# Editing a helical minibinder against a PadR-like protein

The binder covered a stretch of helices and connecting loops on a PadR-like family transcriptional regulator, where nonpolar side chains lie among polar and acidic ones. Nothing was measured at the bench: every structure and outcome here came from a structure prediction model.

Target sequence: MSTDLGTAEGMESRELVHFVTQQTRFALINNILQHPEQLPSMYELEELNPSVSEATVYKHVQKLIDAGIVKEVALDDDQRRQGYPWKFYGLTENGREFLDDHNLLAAEETLQQIYKTISDKPEKMVKYENAPRPEDA

Starting binder, 85 residues: SDLVEKLKKKFKKMVGKLIEMIKEAKKGGKKVDFRKIIRKAQNLRWFFVQFLLEVKQSGDPSADIKELIKIFKEAEKELVKVLKQ

A model of the two together, with the target as the first chain:
Amino acid sequence: MSTDLGTAEGMESRELVHFVTQQTRFALINNILQHPEQLPSMYELEELNPSVSEATVYKHVQKLIDAGIVKEVALDDDQRRQGYPWKFYGLTENGREFLDDHNLLAAEETLQQIYKTISDKPEKMVKYENAPRPEDA
Amino acid sequence: SDLVEKLKKKFKKMVGKLIEMIKEAKKGGKKVDFRKIIRKAQNLRWFFVQFLLEVKQSGDPSADIKELIKIFKEAEKELVKVLKQ
Repeated sequence: MSTDLGTAEGMESRELVHFVTQQTRFALINNILQHPEQLPSMYELEELNPSVSEATVYKHVQKLIDAGIVKEVALDDDQRRQGYPWKFYGLTENGREFLDDHNLLAAEETLQQIYKTISDKPEKMVKYENAPRPEDA
Repeated sequence: SDLVEKLKKKFKKMVGKLIEMIKEAKKGGKKVDFRKIIRKAQNLRWFFVQFLLEVKQSGDPSADIKELIKIFKEAEKELVKVLKQ
């Protein structure tokens, strides 16, 4: 009998570890962890993964959302500005706990420090990084 | 074990290469794409995760997962120190 060690959308823990450590999906999780607000926009995720098509980045983000690891958060309608992002992607509480329980959050602060310190970013990247995020995200 | 020592050696080599890239970028005169440094740091994390998974799977009783995590955390501290210089 297999032991059901825990699930997100019907996955056992071993399957979920394999799922989140797939190279592209793990890179996206890293992009979230390294972000100063831990809430990148889709553009920021795409820009940080230039060797992967935009459609593929979008697909993997949706897979992470469907698995309960990532959440989409949005600015209220009255806070949205044309030409600025208003949807952002972060870890769910359950996703963060799962990653922590399996030692997959190691070096979180280091990723953030590297991101802060290495500052030669395209202008649009800086604009999107500095766009306001929802307060309760 | 031969597996653990092989993986530790590769990990240390990757950390050294990342430190070299960071120091080169901070010396000035050379342009190092920030995406390259970020990708190298992420690849190091990914390698370490694969390393832990492989050691767990091997069943090697001499492999202390806590000790391996400690090695990774020590490398993290060195990287942060270099970043702040």

The binder's second helix ran past target F26, N30, L111 and Y115, while its third lay along target A107 to T117. Each mutant was made from, and compared with, the best design so far, called the parent.

## 1. R35K

R35K left predicted binding unchanged, and the parent was kept. Arginine, on the binder's second helix, had formed a salt bridge with target E47 and a hydrogen bond to its backbone. Lysine retained the charge and the salt bridge but lost the backbone bond, which apparently mattered little.

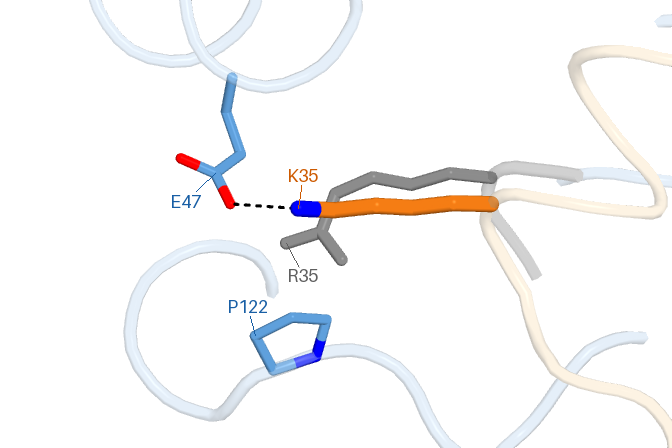
R35K beside target E47 and P122, with the old side chain gray, the new one orange and target residues blue. Dashes in these pictures mark polar contacts in a single prediction; some don't hold up in repeat predictions, and the text doesn't count them.

## 2. V80Y

V80Y was predicted to stabilize the complex and was carried forward. On the binder's third helix, valine had rested against target T110, whereas tyrosine lay against Q113. The longer aromatic side chain may have covered this polar part of the target helix more fully.

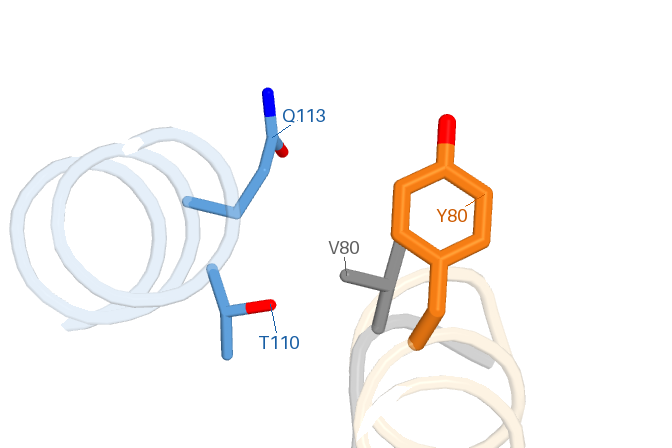
V80Y with target T110 and Q113.

## 3. L53M

With L53M, the modelled interface neither improved nor deteriorated, so leucine stayed. It had packed against target V17 and T21 from the far end of the second helix, while methionine only grazed V17. New contacts from binder R45 and F48 to target A106 may have offset the loss.

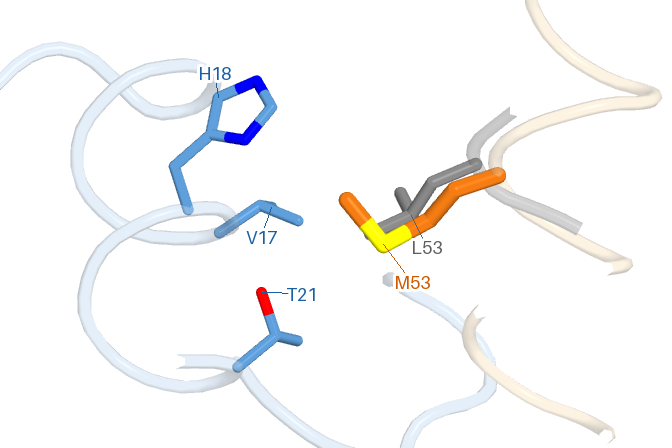
L53M with target V17, H18 and T21.

## 4. I22L

The I22L mutant was about as good a predicted binder as the parent and was not adopted. Both isomers reached from the binder's first helix to target I114, suggesting that this nonpolar contact tolerated either branching pattern.

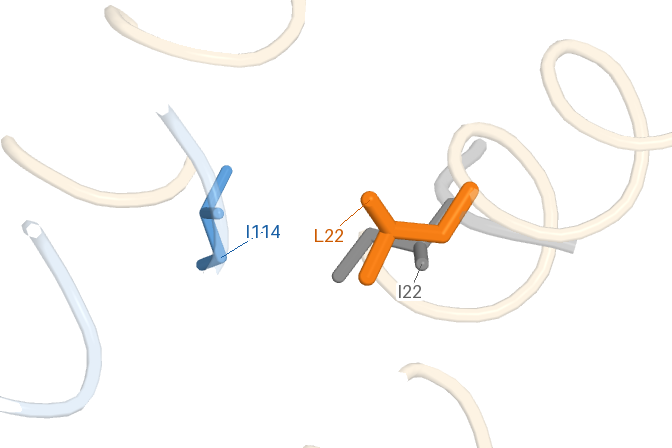
I22L with target I114.

## 5. R35V

R35V improved predicted binding and became part of the parent. The salt bridge to target E47 disappeared, and valine settled against target L48 and P50. Binder F34 also traded its contact with target L48 for Y115. Since lysine had brought no gain, compact nonpolar packing seemed to suit this position better than an exposed charge pair, whose benefit water can weaken.

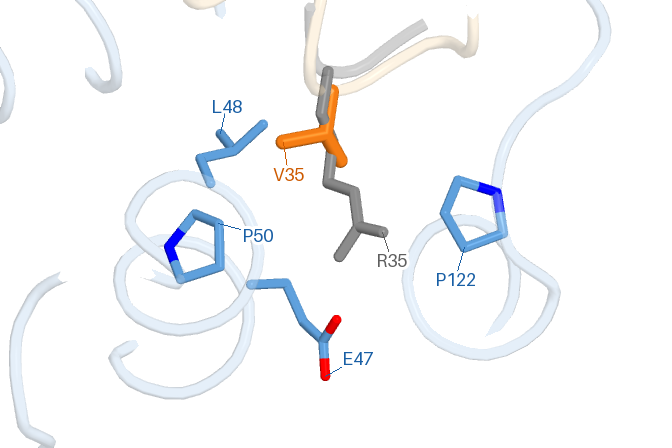
R35V with target E47, L48, P50 and P122.

## 6. W46F

W46F gave a poorer predicted binder and was set aside. Both rings packed against target Q23 and F26 from the middle of the second helix, but only tryptophan could donate a hydrogen bond to the backbone of target T21. Losing that bond was the likely cost in this parent.

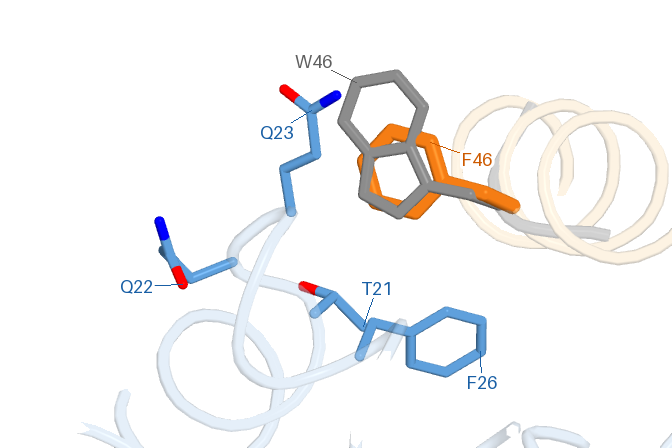
W46F with target T21, Q22, Q23 and F26.

## 7. I38M

Predicted binding held steady with I38M, and the parent remained in place. Isoleucine, on the second helix, had touched target L48 and Y115. The longer, flexible methionine kept Y115 and gave up L48 to reach target Q34 and I114, apparently an even exchange.

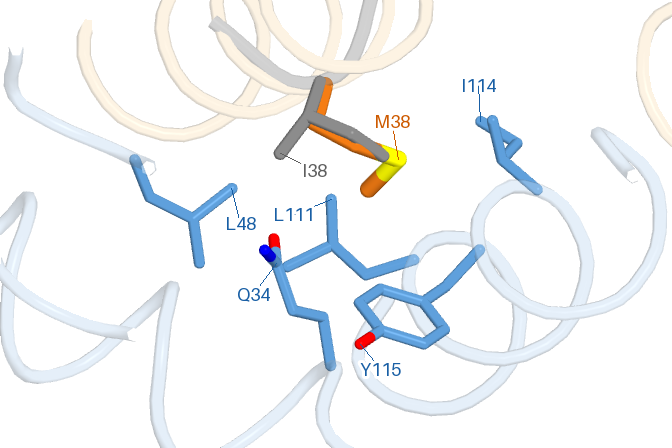
I38M with target Q34, L48, L111, I114 and Y115.

## 8. I38M and L52M

When I38M was paired with L52M, the modelled interface improved, and both edits were kept. Binder L52, late in the second helix, had only brushed target N103. M52 packed against N103 and A106 in the target loop and made a backbone hydrogen bond with N103. Binder M38 repeated its contacts from mutant 7 and added target L111.

Because I38M alone had been neutral, adding L52M made the difference, although it may have needed M38. Meanwhile, binder W46 lost its hydrogen bond to target T21 and simply packed against that residue.

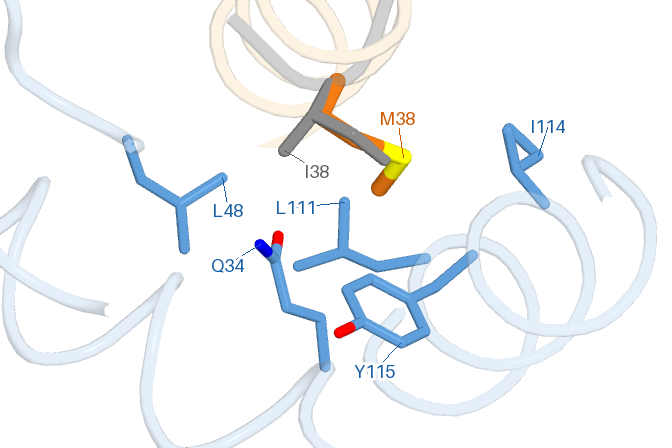
I38M with target Q34, L48, L111, I114 and Y115.

## 9. R39Q

R39Q was predicted to destabilize the complex and was dropped. Arginine had extended from the second helix to hydrogen-bond with target N49 and the backbone of L48. Glutamine made only glancing contact with L48, N49 and P50, probably because its shorter, neutral side chain could not reproduce those bonds.

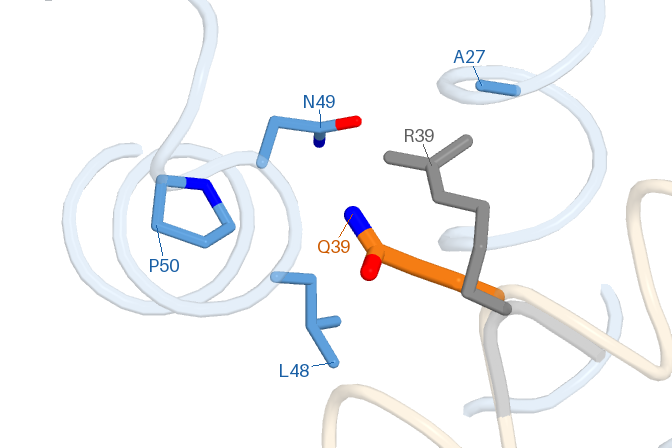
R39Q with target A27, L48, N49 and P50.

## 10. L18Q, V32L and L83K

Together, L18Q, V32L and L83K sharply reduced predicted binding, and none was retained. Binder L18 in the first helix and V32 in a loop had lightly touched target I114 and D120, respectively; their replacements made no lasting contact. On the third helix, L83 had covered target Q113, I114 and T117, while lysine met only I114. Placing polar side chains near that isoleucine may have been costly, but the edits could not be judged separately.

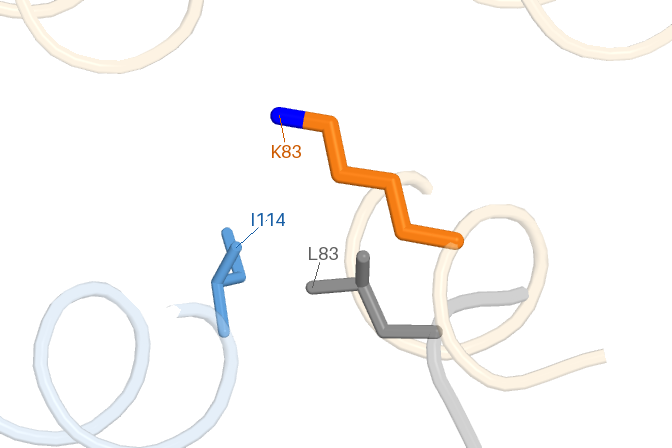
L83K with target I114, the old binder laid onto the new pose.

## 11. R39Q, Q42P and L53I

The modelled interface deteriorated with R39Q, Q42P and L53I, all on the second helix, so the parent stood. Binder Q39 again lacked arginine's hydrogen bonds and packed against target P50. P42 kept contact with target N30 but lost glutamine's packing on L111 and hydrogen bond to Q34; proline also tends to distort helices. Binder I53 made none of leucine's contacts with target V17, H102 and L104. R39Q had already been unfavorable alone, leaving the share of the other edits unclear.

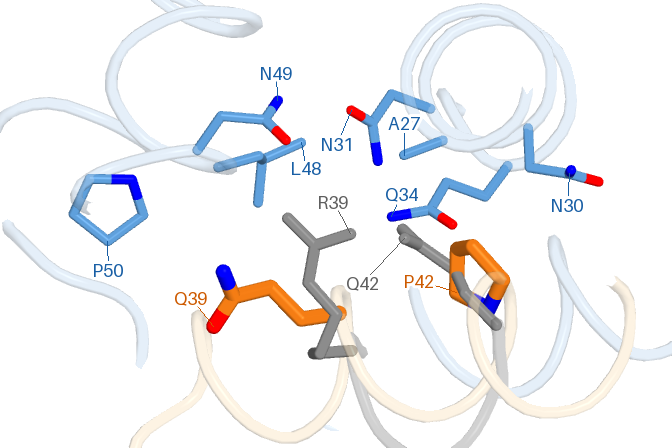
Q42P and R39Q with target A27, N30, N31, Q34, L48, N49 and P50.

## 12. A41M

A41M made no appreciable difference to predicted binding and was not kept. Alanine, on the second helix, had sat just within reach of target L111 and I114. Methionine packed against I114, but binder I22 lost that same partner and M38 lost L111. The added bulk seemed mainly to redistribute contacts on an already occupied patch.

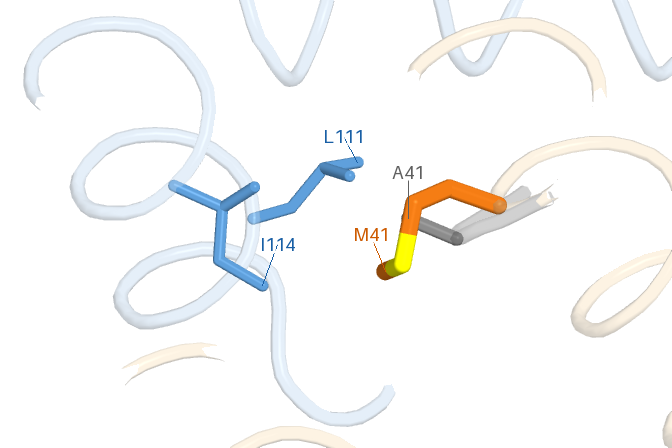
A41M with target L111 and I114.

## 13. F34Q

F34Q produced a far poorer predicted binder and was discarded. Near the start of the second helix, phenylalanine had nestled among target Y115, I118, K121 and P122. Glutamine retained only I118. A broad nonpolar ring was probably needed to cover this junction of helix and loop, a job poorly suited to a polar amide.

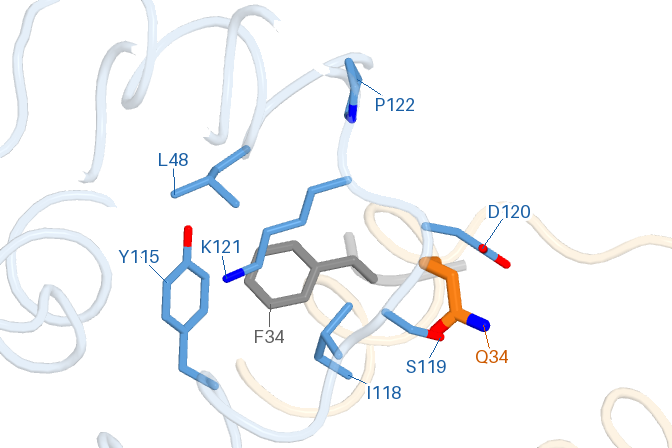
F34Q with target L48, Y115, I118, S119, D120, K121 and P122.

## 14. L53F

Predicted binding was reduced by L53F, and the parent was unchanged. Binder L53 had fitted against target V17, H102 and L104, but phenylalanine found no stable partner. With methionine tolerated in an earlier parent and isoleucine failing to make contact, shape appeared to matter here beyond hydrophobicity.

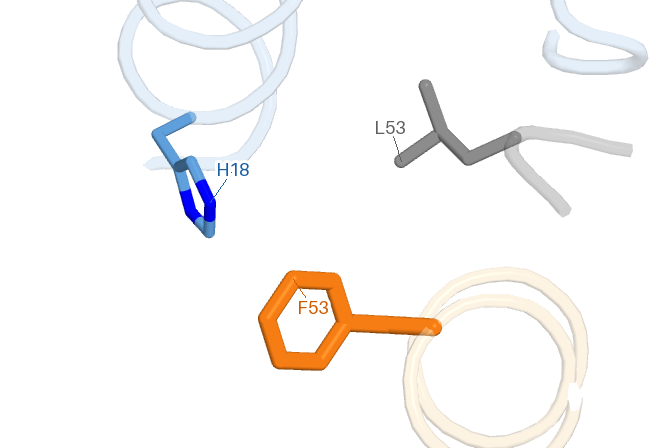
L53F with target H18, the old binder laid onto the new pose.

## 15. V35P, M38L and F48M

The combination of V35P, M38L and F48M was predicted to destabilize the complex greatly and went no further. All lay on the second helix. Proline only skimmed target E47 and P50, where valine had packed against L48 and P50. Binder L38 kept target Q34 and Y115 but exchanged L111 and I114 for I118. Binder M48 lost the ring's contacts with target A106 and A107. Packing thus thinned at several sites, and no single edit could be blamed.

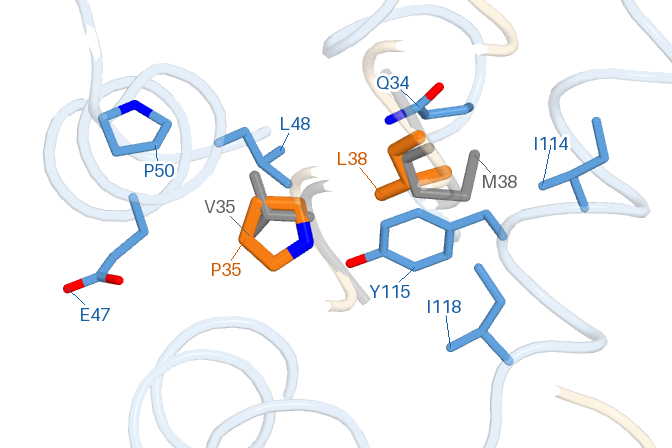
M38L and V35P with target Q34, E47, L48, P50, I114, Y115 and I118.

## 16. K31P, W46F and F48Y

K31P, W46F and F48Y together yielded a better predicted binder, which became the parent. In the binder loop, K31 had no persistent target contact; proline lightly touched target D120, and neighboring V32 now packed against it. Proline may have stiffened the loop. Binder Y48 preserved phenylalanine's contacts with target A106 and A107, while F46 kept target F26 but lost T21.

W46F had been unfavorable in mutant 6, but this parent already lacked the tryptophan hydrogen bond, so there was perhaps less to lose. Binder R39 also lost its bond to the target L48 backbone. These contacts did not clearly explain the gain, and no edit could take sole credit.

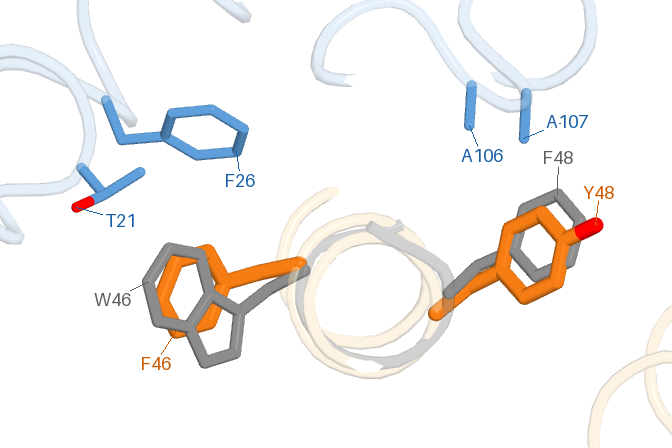
F48Y and W46F with target T21, F26, A106 and A107.

## The final design

Mutant 16 was the best design overall, carrying K31P, R35V, I38M, W46F, F48Y, L52M and V80Y. It was a far better predicted binder than the starting design, and its interface was modelled with confidence.

Final binder: SDLVEKLKKKFKKMVGKLIEMIKEAKKGGKPVDFVKIMRKAQNLRFFYVQFMLEVKQSGDPSADIKELIKIFKEAEKELYKVLKQ

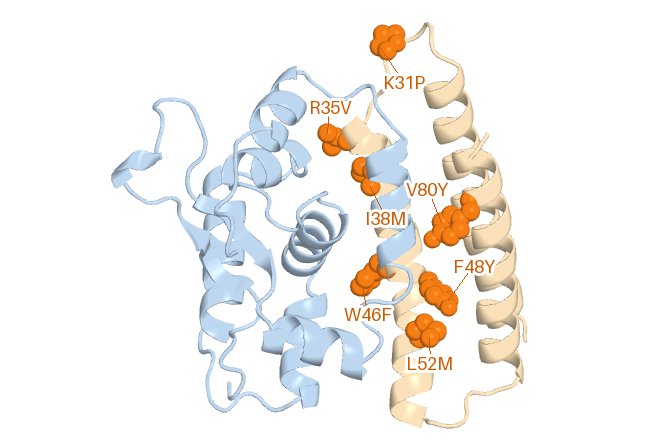
The final complex, with the target pale blue, the binder pale orange and side chains that differ from the start as orange spheres.

## What this target wants from a binder

The predictions favored nonpolar packing along the binder's second helix: an aromatic ring at 34 against target Y115, I118 and P122, a compact valine at 35 against L48 and P50, and leucine at 53 against V17 and L104. Methionines at binder 38 and 52 were favored as a pair. Rings at 46 and 48 covered target F26 and A106–A107, with the preference at 46 apparently depending on context. On the third helix, tyrosine was preferred to valine at 80, beside target T110 and Q113, and L83 covered target I114.

Polar contacts complemented this packing. Arginine was favored over glutamine at binder 39, although its backbone bond did not persist. Binder Q42 bonded to target Q34, and R45 to N30 and the L104 and A106 backbone, in both the starting and final models, though neither was edited alone.

The predictions argued against glutamine at binder 34 and phenylalanine at 53, and showed no benefit from extra bulk at 41. Prolines in the second helix and polar replacements at 18 and 83 appeared only in unfavorable combinations, so they merit caution without being individually ruled out.